User: The surface this antibody Fv covers on TipA, an HTH-type transcriptional activator from a Bacillota bacterium, is made of helices and adjoining loops, with many acidic side chains among hydrophobic and basic ones.

The target sequence is: MTNKEKFEGFKQKLIDDNEKKYGKEIREKYGEDTVNKSNAKMMNLTEEQYEKMIQVGKELEETLAEAFKTGDPAGELAQKAADLHKQWLGFSWPQYNKEAHAGLAQMYVEDERFTAYYDKEQPGTAEFLRDAIFIYTGMEK

The starting Fv is: VH: QVQLLQSGAELVRPGSSVKISCKASGYTFTSHSIHWVKQRPGQGLEWIGQIYISSGAAHYNGNFRDKATLTADKSSSTAYMHLSSLTSEDSAVYFCARRYIGTNALAYWGQGTLVTVSA VL: DIQMTQSPASLSVSVGETVTITCRASENINNQLIWYQQKQGKSPQLLVYAASKLADGVPSRFSGSGSGTQYSLKINSLQSEDFGSYYCQHSYNLQWTFGAGTKLEIK

Predicted starting complex, target first:
């Protein structure tokens, strides 16, 4: 099995796991076509693009942890975390939309599985990120 | 519209405990933390803590860490505050509150619950 | 913890006057300053957040200002419904601290 074939199999497993865990809710919220286009974009990532996505995701997690300690979702660090989250979404989202970004952030606090992911180190992180994204997208109040 | 409806006034003895409820309506309960605030008669406001409803985790003002316990029931959209080992210092009006989304401002307040600790 | 010093503790004024209430934080709170109004026997009501943003439905005669450690609430052309207590609050570092309050009374 070539390195390319191992990488394609790995990407397919990630998509399959995400579909199993969240697929029904995401398709209900965003539609079948949107989810299928996002999955296709993920499968089309090169190894270099995938490594960049992982790096952005790691930088997001680190920045978000520091921003949470400030308690200020409008602050420089929190807004940087929101921008990194947008960048991270860019690897799977065919087109960026502010309303969709805010809607995803709202799901992070409405769905226990998303909440648990962001809150695994610090309870309240999901709500903080949602607030930071609402400011970032202009959906605050 | 967002509403927070609290349980009624309590008259209790020193050394006992009380549980105050805050029923939320008009929004998705799990998506917003609930804050609790104390106000002694003729005095200012003091933050007690907040509970993140989706996870059930709570953060407390250090002055209340051994006094208050915050919980929530997702199925009834109700937050609770349990106050233990009551003394006259705990006689106060207690408010629940919710923030504006995307801010730290407490925009929505319950009507308050008077707790009177009397010997 | 970051302390809030609110002044004055009380103020006796007439309708039509302009008043200023101040809050000083013991440390920089990066404009995480909030103002509330509380009428006797009622719940607090949000007036201003993020130091200067008016909450929905708040009359334009109210304004918030300041930065760093120094913040003010100004009420222009005071109306009879403006009497009551006013509290500042910071929310910096997930610390939710109120000022001691200012009681605004009719002269």
């Amino acid at each position: 099995m070539t390195n390319k074939e191992k990488f394609e199999g790995f990407k397919q497993k990630l998509i399959d796991d995400n579909e199993k865990k969240y697929g029904k809710e995401i398709r209900e919220k965003y539609g079948e076509d949107t989810v299928n286009k996002s999955n296709a974009k993920m499968m089309n990532l090169t190894e270099e693009q995938y490594e960049k996505m992982i790096q952005v995701g790691k930088e997001l997690e680190e920045t978000l942890a520091e921003a949470f300690k400030t308690g200020d979702p409008a602050g420089e660090l929190a807004q940087k975390a929101a921008d990194l989250h947008k960048q991270w979404l860019g690897f799977s989202w065919p087109q960026y939309n502010k309303e969709a970004h805010a809607g995803l952030a709202q799901m992070y606090v409405e769905d226990e599985r998303f909440t648990a992911y962001y809150d695994k180190e610090q309870p309240g992180t999901a709500e903080f990120l949602r607030d930071a994204i609402f400011i970032y997208t202009g959906m605050e109040k | 519209q967002v509403q927070l409806l609290q349980s009624g006034a309590e008259l209790v003895r020193p050394g006992s405990s009380v549980k105050i409820s805050c029923k939320a309506s008009g929004y998705t309960f799990t998506s917003h933390s609930i804050h609790w605030v104390k106000q002694r008669p003729g005095q200012g406001l003091e933050w007690i803590g907040q509970i993140y409803i989706s996870s059930g985790a709570a953060h407390y003002n250090g002055n209340f860490r051994d006094k208050a316990t915050l919980t929530a029931d997702k199925s009834s959209s109700t937050a609770y505050m349990h106050l233990s080992s009551l003394t006259s210092e705990d006689s106060a009006v207690y408010f629940c509150a919710r923030r504006y989304i995307g801010t730290n401002a407490l925009a929505y307040w319950g009507q308050g619950t008077l707790v009177t600790v009397s010997a | 913890d970051i302390q809030m010093t609110q002044s004055p503790a009380s103020l006796s004024v007439s309708v039509g006057e302009t008043v200023t209430i101040t809050c000083r934080a013991s440390e920089n709170i990066n404009n995480q300053l909030i103002w509330y109004q509380q009428k006797q026997g009622k719940s607090p009501q949000l007036l201003v957040y993020a130091a200067s943003k008016l909450a929905d439905g708040v009359p334009s005669r109210f304004s918030g200002s300041g930065s760093g450690t120094q913040y003010s609430l100004k009420i222009n052309s005071l109306q009879s419904e403006d009497f009551g207590s006013y509290y500042c609050q910071h929310s910096y570092n997930l610390q939710w601290t109120f000022g001691a309050g200012t009681k605004l009374e009719i002269k």

How are substitutions judged?

Expert: Each round is compared with the working design, the best so far. Structures and binding changes alike come from computer prediction, not laboratory measurement. Numbering is sequential along each chain. Binder residues are marked VH or VL, and unmarked residues are the target's.

User: What does VL Q32K do, in CDR-L1?

Expert: It is predicted to weaken binding sharply. VL Gln32 rests against Asp72, but with lysine the Fv has no reliable placement. Lysine could in principle pair with aspartate, so the contacts leave this unexplained.

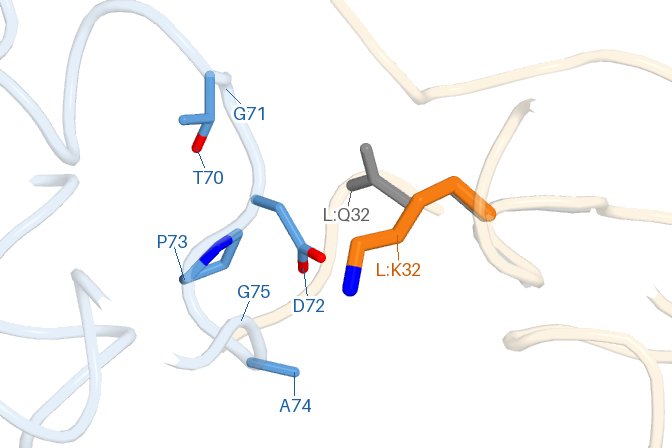
VL Q32K is overlaid on the earlier pose near Asp72, with the old side chain gray, the new one orange and target residues blue. Here and below, any dashes link polar atoms that lie close in one sampled model; the text counts only contacts that most of the models share.

User: And VL D56G, in CDR-L2?

Expert: This is predicted to be harmless, with no gain. The salt bridge from VL Asp56 to Lys141 disappears, while VL Gln32 gains a hydrogen bond to Asp72. The bridge seems dispensable.

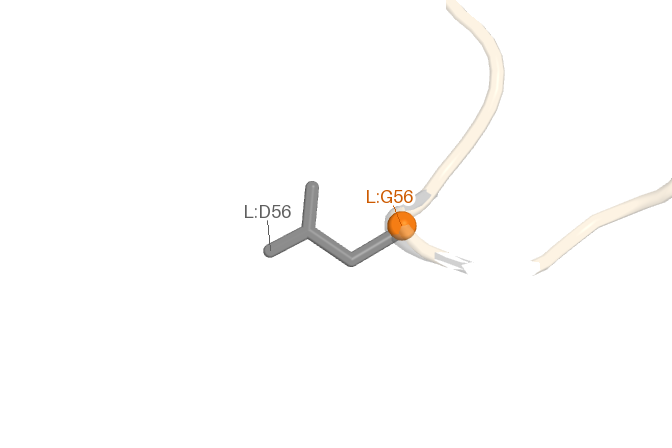
VL D56G is shown with the old binder overlaid on the new pose and no target residue near enough to draw.

User: What about VH I101D, in CDR-H3?

Expert: The prediction is very harmful. VH Ile101 lies against Arg130, Phe134, Glu140 and Lys141, whereas the variant finds no dependable pose. Aspartate probably sacrifices hydrophobic packing and brings negative charge too near Asp131 and Glu140.

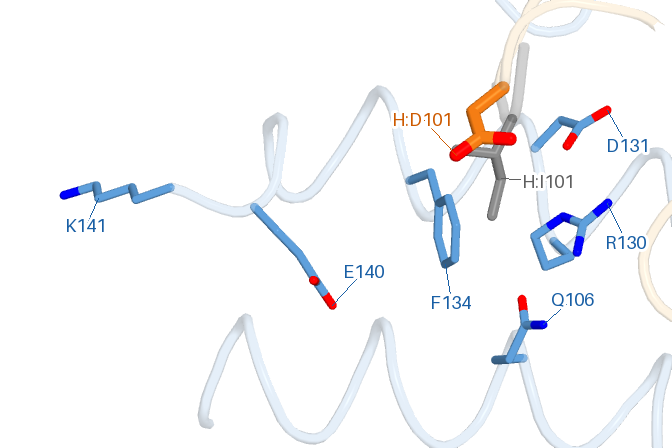
VH I101D is shown with Arg130, Asp131, Phe134, Glu140 and Lys141.

User: How does VH S31A fare, in CDR-H1?

Expert: It is predicted to strengthen binding and enters the working design. Serine's hydrogen bond to Gln106 gives way to alanine packing against Val109, and the backbone bond to Arg130 survives. A small nonpolar group apparently suits the neighboring valine better.

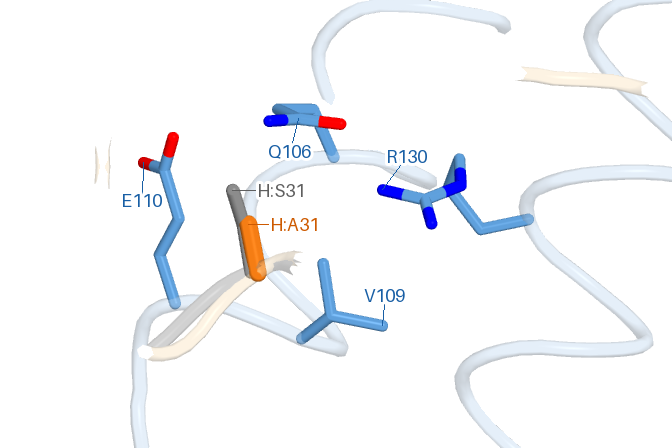
VH S31A is shown with Gln106, Val109, Glu110 and Arg130.

User: And VH T30R, next door?

Expert: This is predicted to be helpful and is kept. Threonine only grazes Val109 and Glu110, while arginine reaches along Glu110 and Glu112, though VH Ser54 loses its hydrogen bond to Thr115. Length and positive charge plausibly suit this acidic patch, even without a salt bridge.

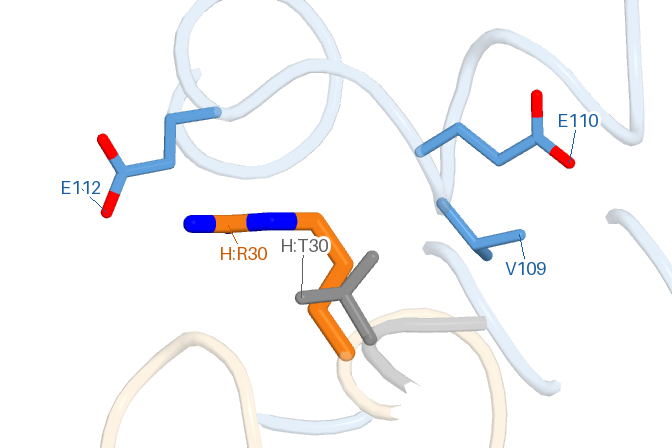
VH T30R is shown with Val109, Glu110 and Glu112.

User: What comes of VL Y49S, in the framework?

Expert: Predicted binding hardly changes, so tyrosine stays. Its faint contact with Lys141 goes, as do the salt bridges from VL Lys53 to Glu140 and VL Asp56 to Lys141. This edge appears to contribute little.

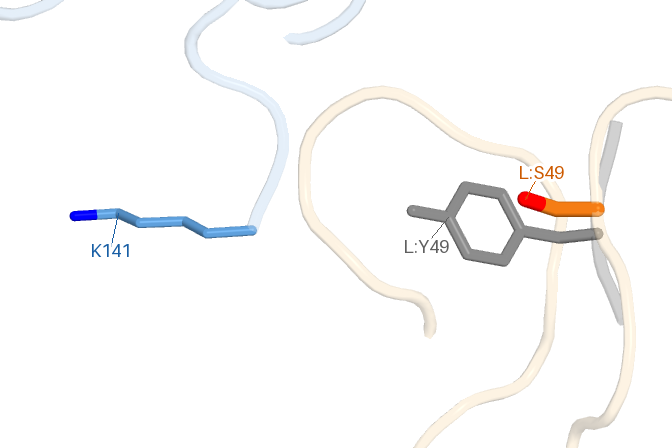
VL Y49S is shown with Lys141.

User: What if VH Y52W, S54L, R99K and T103Y come together?

Expert: The set is predicted to strengthen binding, and all four are carried forward. In CDR-H2, VH Trp52 retains tyrosine's packing on Pro123 and Gly124 and adds a hydrogen bond to Glu127. VH Leu54 covers Glu110, Glu112 and Thr115, where serine made little contact.

In CDR-H3, VH Lys99 keeps arginine's salt bridge to Asp131 but not the one to Glu127. VH Tyr103 meets Ala74, Ile135 and Glu140, where threonine had no lasting contact. Broader packing may explain the gain, but this round cannot credit any one substitution.

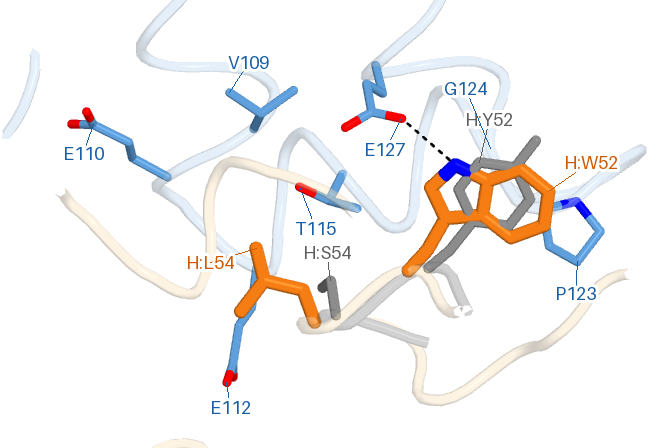
VH Y52W and S54L are shown with Glu110, Glu112, Thr115, Pro123, Gly124 and Glu127.

User: What does VH S33H do, in CDR-H1?

Expert: Predicted binding becomes much weaker. VH Ser33 hydrogen-bonds to Glu127 through both backbone and side chain, whereas histidine merely brushes it. VH Trp52 loses its bond to Glu127 too, suggesting the ring is too bulky here.

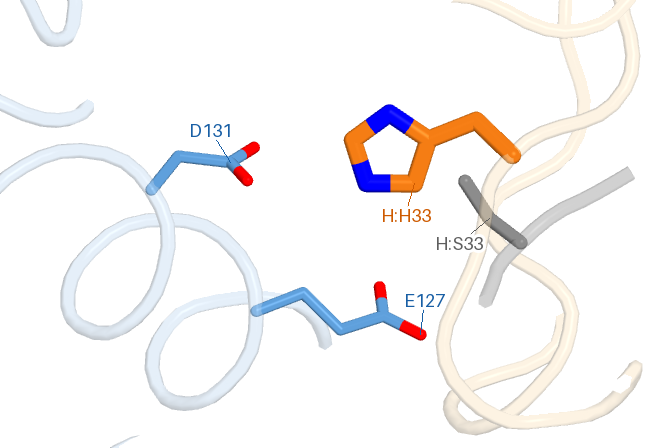
VH S33H is shown with Glu127 and Asp131.

User: And VH G102V, in CDR-H3?

Expert: It is predicted to be harmful. Valine gains packing against Phe134, Ile135 and Glu140, but glycine's backbone hydrogen bond to Asp131 is lost, along with the contact between VH Ile101 and Arg130. The loop may need glycine to sit closely.

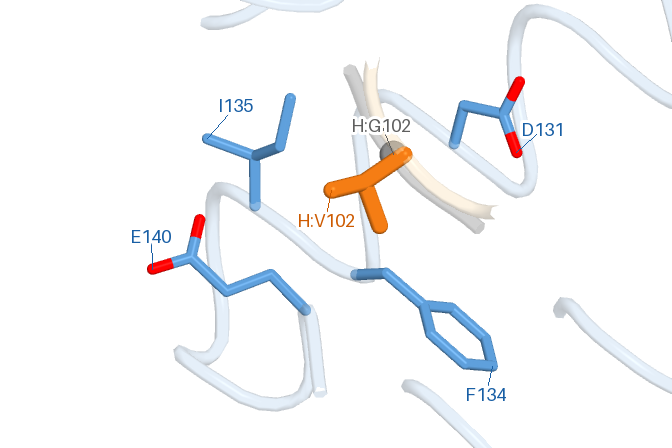
VH G102V is shown with Asp131, Phe134, Ile135 and Glu140.

User: How about VH R30Y, W52Q and K99E with VL Q32H?

Expert: Together they are predicted to weaken binding greatly. No credible pose remains to preserve their respective contacts with Glu110, Glu127, Asp131 and Asp72. A glutamate facing Asp131 could be repelled, but its effect is not isolated.

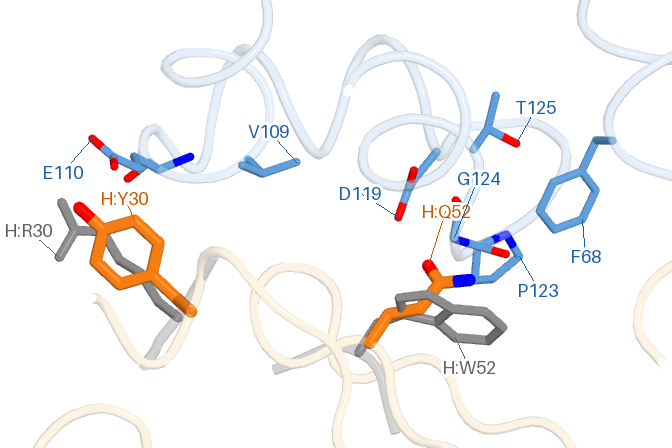
VH W52Q and R30Y are overlaid on the earlier pose near Val109, Glu110, Pro123 and Gly124.

User: What happens on reverting with VH W52Y?

Expert: The reversal is predicted to be neutral, and tryptophan stays. Tyrosine packs against Pro123, Gly124 and Glu127 just as tryptophan does, only without the hydrogen bond. Either ring seems sufficient.

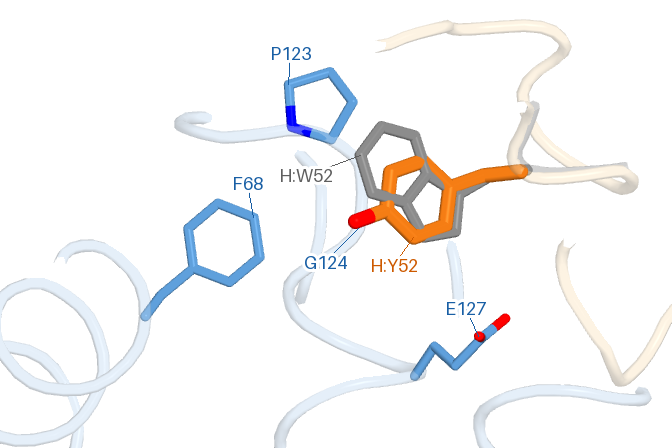
VH W52Y is shown with Phe68, Pro123, Gly124 and Glu127.

User: And VL N30Y, in CDR-L1?

Expert: It is predicted to be harmless, but no better. Asparagine skims Asp72 and Gly75, and tyrosine only skims Asp72. VL Tyr92 loses its hold on Asp72 while VL Gln32 gains a bond to the Thr70 backbone.

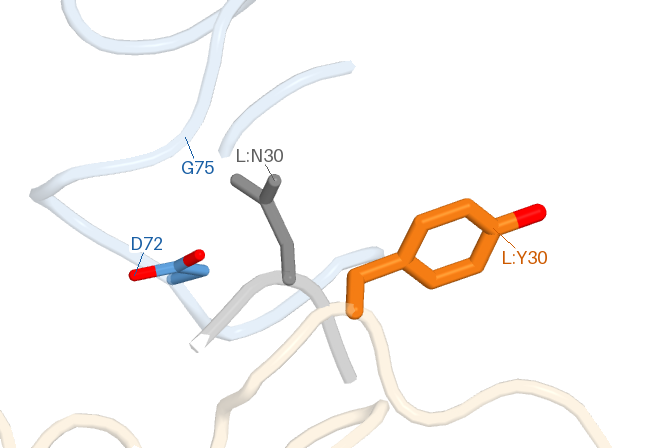
VL N30Y is shown with Asp72 and Gly75.

User: What about VL N30D?

Expert: Predicted binding stays about level, so asparagine remains. Aspartate gives up the faint contacts with Asp72 and Gly75, and the position looks peripheral.

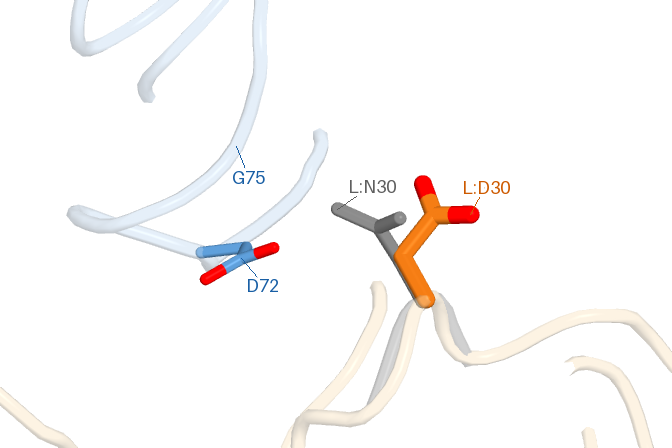
VL N30D is shown with Asp72 and Gly75.

User: What do VH H32Y, W52T and L54S do with VL S91L?

Expert: The combination is predicted to be very harmful. VH Tyr32 and VL Leu91 turn glancing contacts into packing on Arg130 and Gly71, respectively, and VH Ser54 trades leucine's broad contact for hydrogen bonds to Val109 and Thr115. VH Thr52, however, no longer covers Pro123 or Glu127. Losing that ring is a plausible cause, though not a proven one.

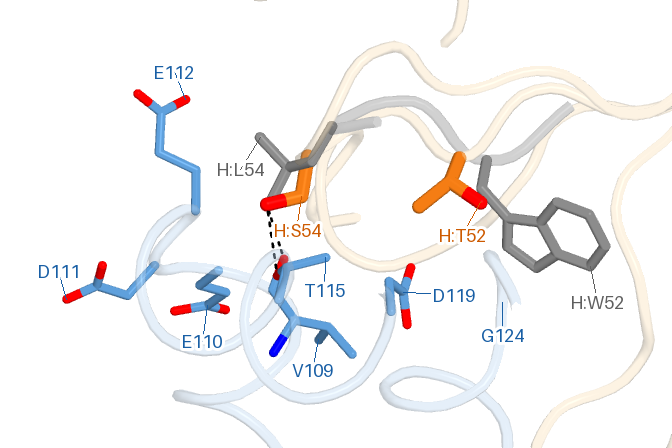
VH L54S and W52T are shown with Val109, Glu112, Thr115, Asp119 and Gly124.

User: And VH S33Y with VL D56Y, S91V and L94F?

Expert: A large loss of binding is predicted, with no trustworthy pose. The original residues bond to Glu127, pair with Lys141, graze Thr70 and Gly71, and rest on Phe68 and Gly71, respectively. Crowding is possible, but the blame cannot be divided from this round.

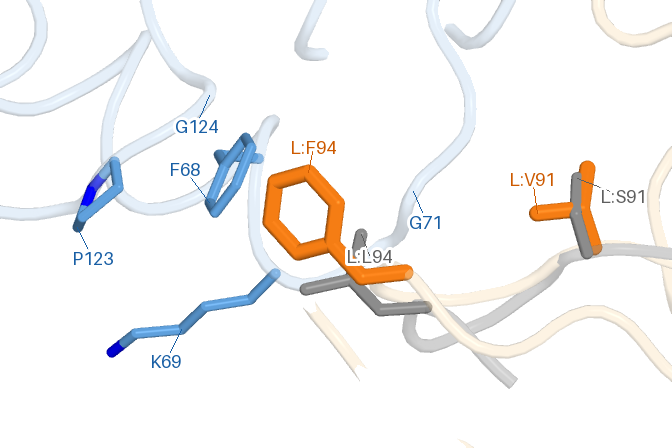
VL L94F and S91V are overlaid on the earlier pose near Phe68, Lys69 and Gly71.

User: How does VH L54N fare?

Expert: It is predicted to be harmless without helping, so leucine stays. Asparagine gives up packing on Glu110 and Glu112 but hydrogen-bonds to Thr115 and the Val109 backbone, which apparently compensates.

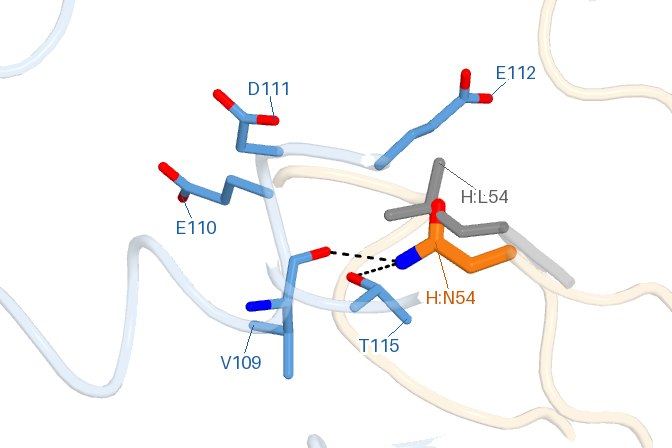
VH L54N is shown with Val109, Glu110, Glu112 and Thr115.

User: And VH S33Y alone?

Expert: By itself it is predicted to weaken binding severely. Both of serine's bonds to Glu127 vanish and the pose shifts, pulling VH Arg30 off Glu110, VH Ala31 off Arg130 and VH Trp52 off Pro123. As with histidine, there seems to be no room for a ring.

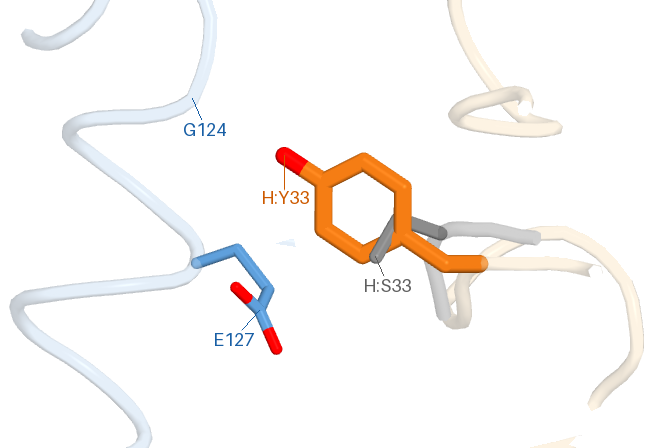
VH S33Y is shown with Gly124 and Glu127.

User: Which design is best overall?

Expert: The working design from round seven, carrying VH T30R, S31A, Y52W, S54L, R99K and T103Y with VL unchanged. It is predicted to bind far more strongly than the start, with a confidently modelled interface.

Its sequence is: VH: QVQLLQSGAELVRPGSSVKISCKASGYTFRAHSIHWVKQRPGQGLEWIGQIWILSGAAHYNGNFRDKATLTADKSSSTAYMHLSSLTSEDSAVYFCARKYIGYNALAYWGQGTLVTVSA VL: DIQMTQSPASLSVSVGETVTITCRASENINNQLIWYQQKQGKSPQLLVYAASKLADGVPSRFSGSGSGTQYSLKINSLQSEDFGSYYCQHSYNLQWTFGAGTKLEIK

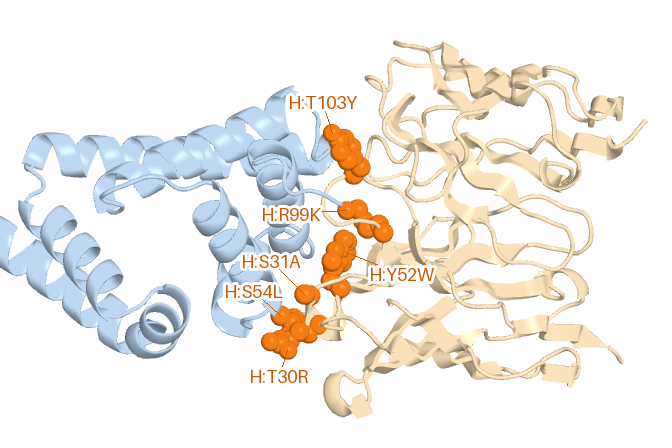
The final complex shows the target in pale blue, the binder in pale orange and the side chains changed from the start as orange spheres.

User: So what does this target want from a binder?

Expert: The predictions favor small residues facing Glu127 and Asp131: serine at VH 33 and glycine at VH 102, each making hydrogen bonds. Around them, they favor hydrophobic VH Ile101 on Phe134, alanine at VH 31 against Val109, and arginine at VH 30 by Glu110. Either tryptophan or tyrosine at VH 52 covers Pro123. A positive residue at VH 99 facing Asp131 and tyrosine at VH 103 by Ile135 also fit, though their support comes only from combined substitutions.

VH 54 accepts leucine or asparagine, and VL 30, 49 and 56 tolerate the changes tried. The predictions argue against rings at VH 33, valine at VH 102, aspartate at VH 101, and lysine in place of VL Gln32 beside Asp72.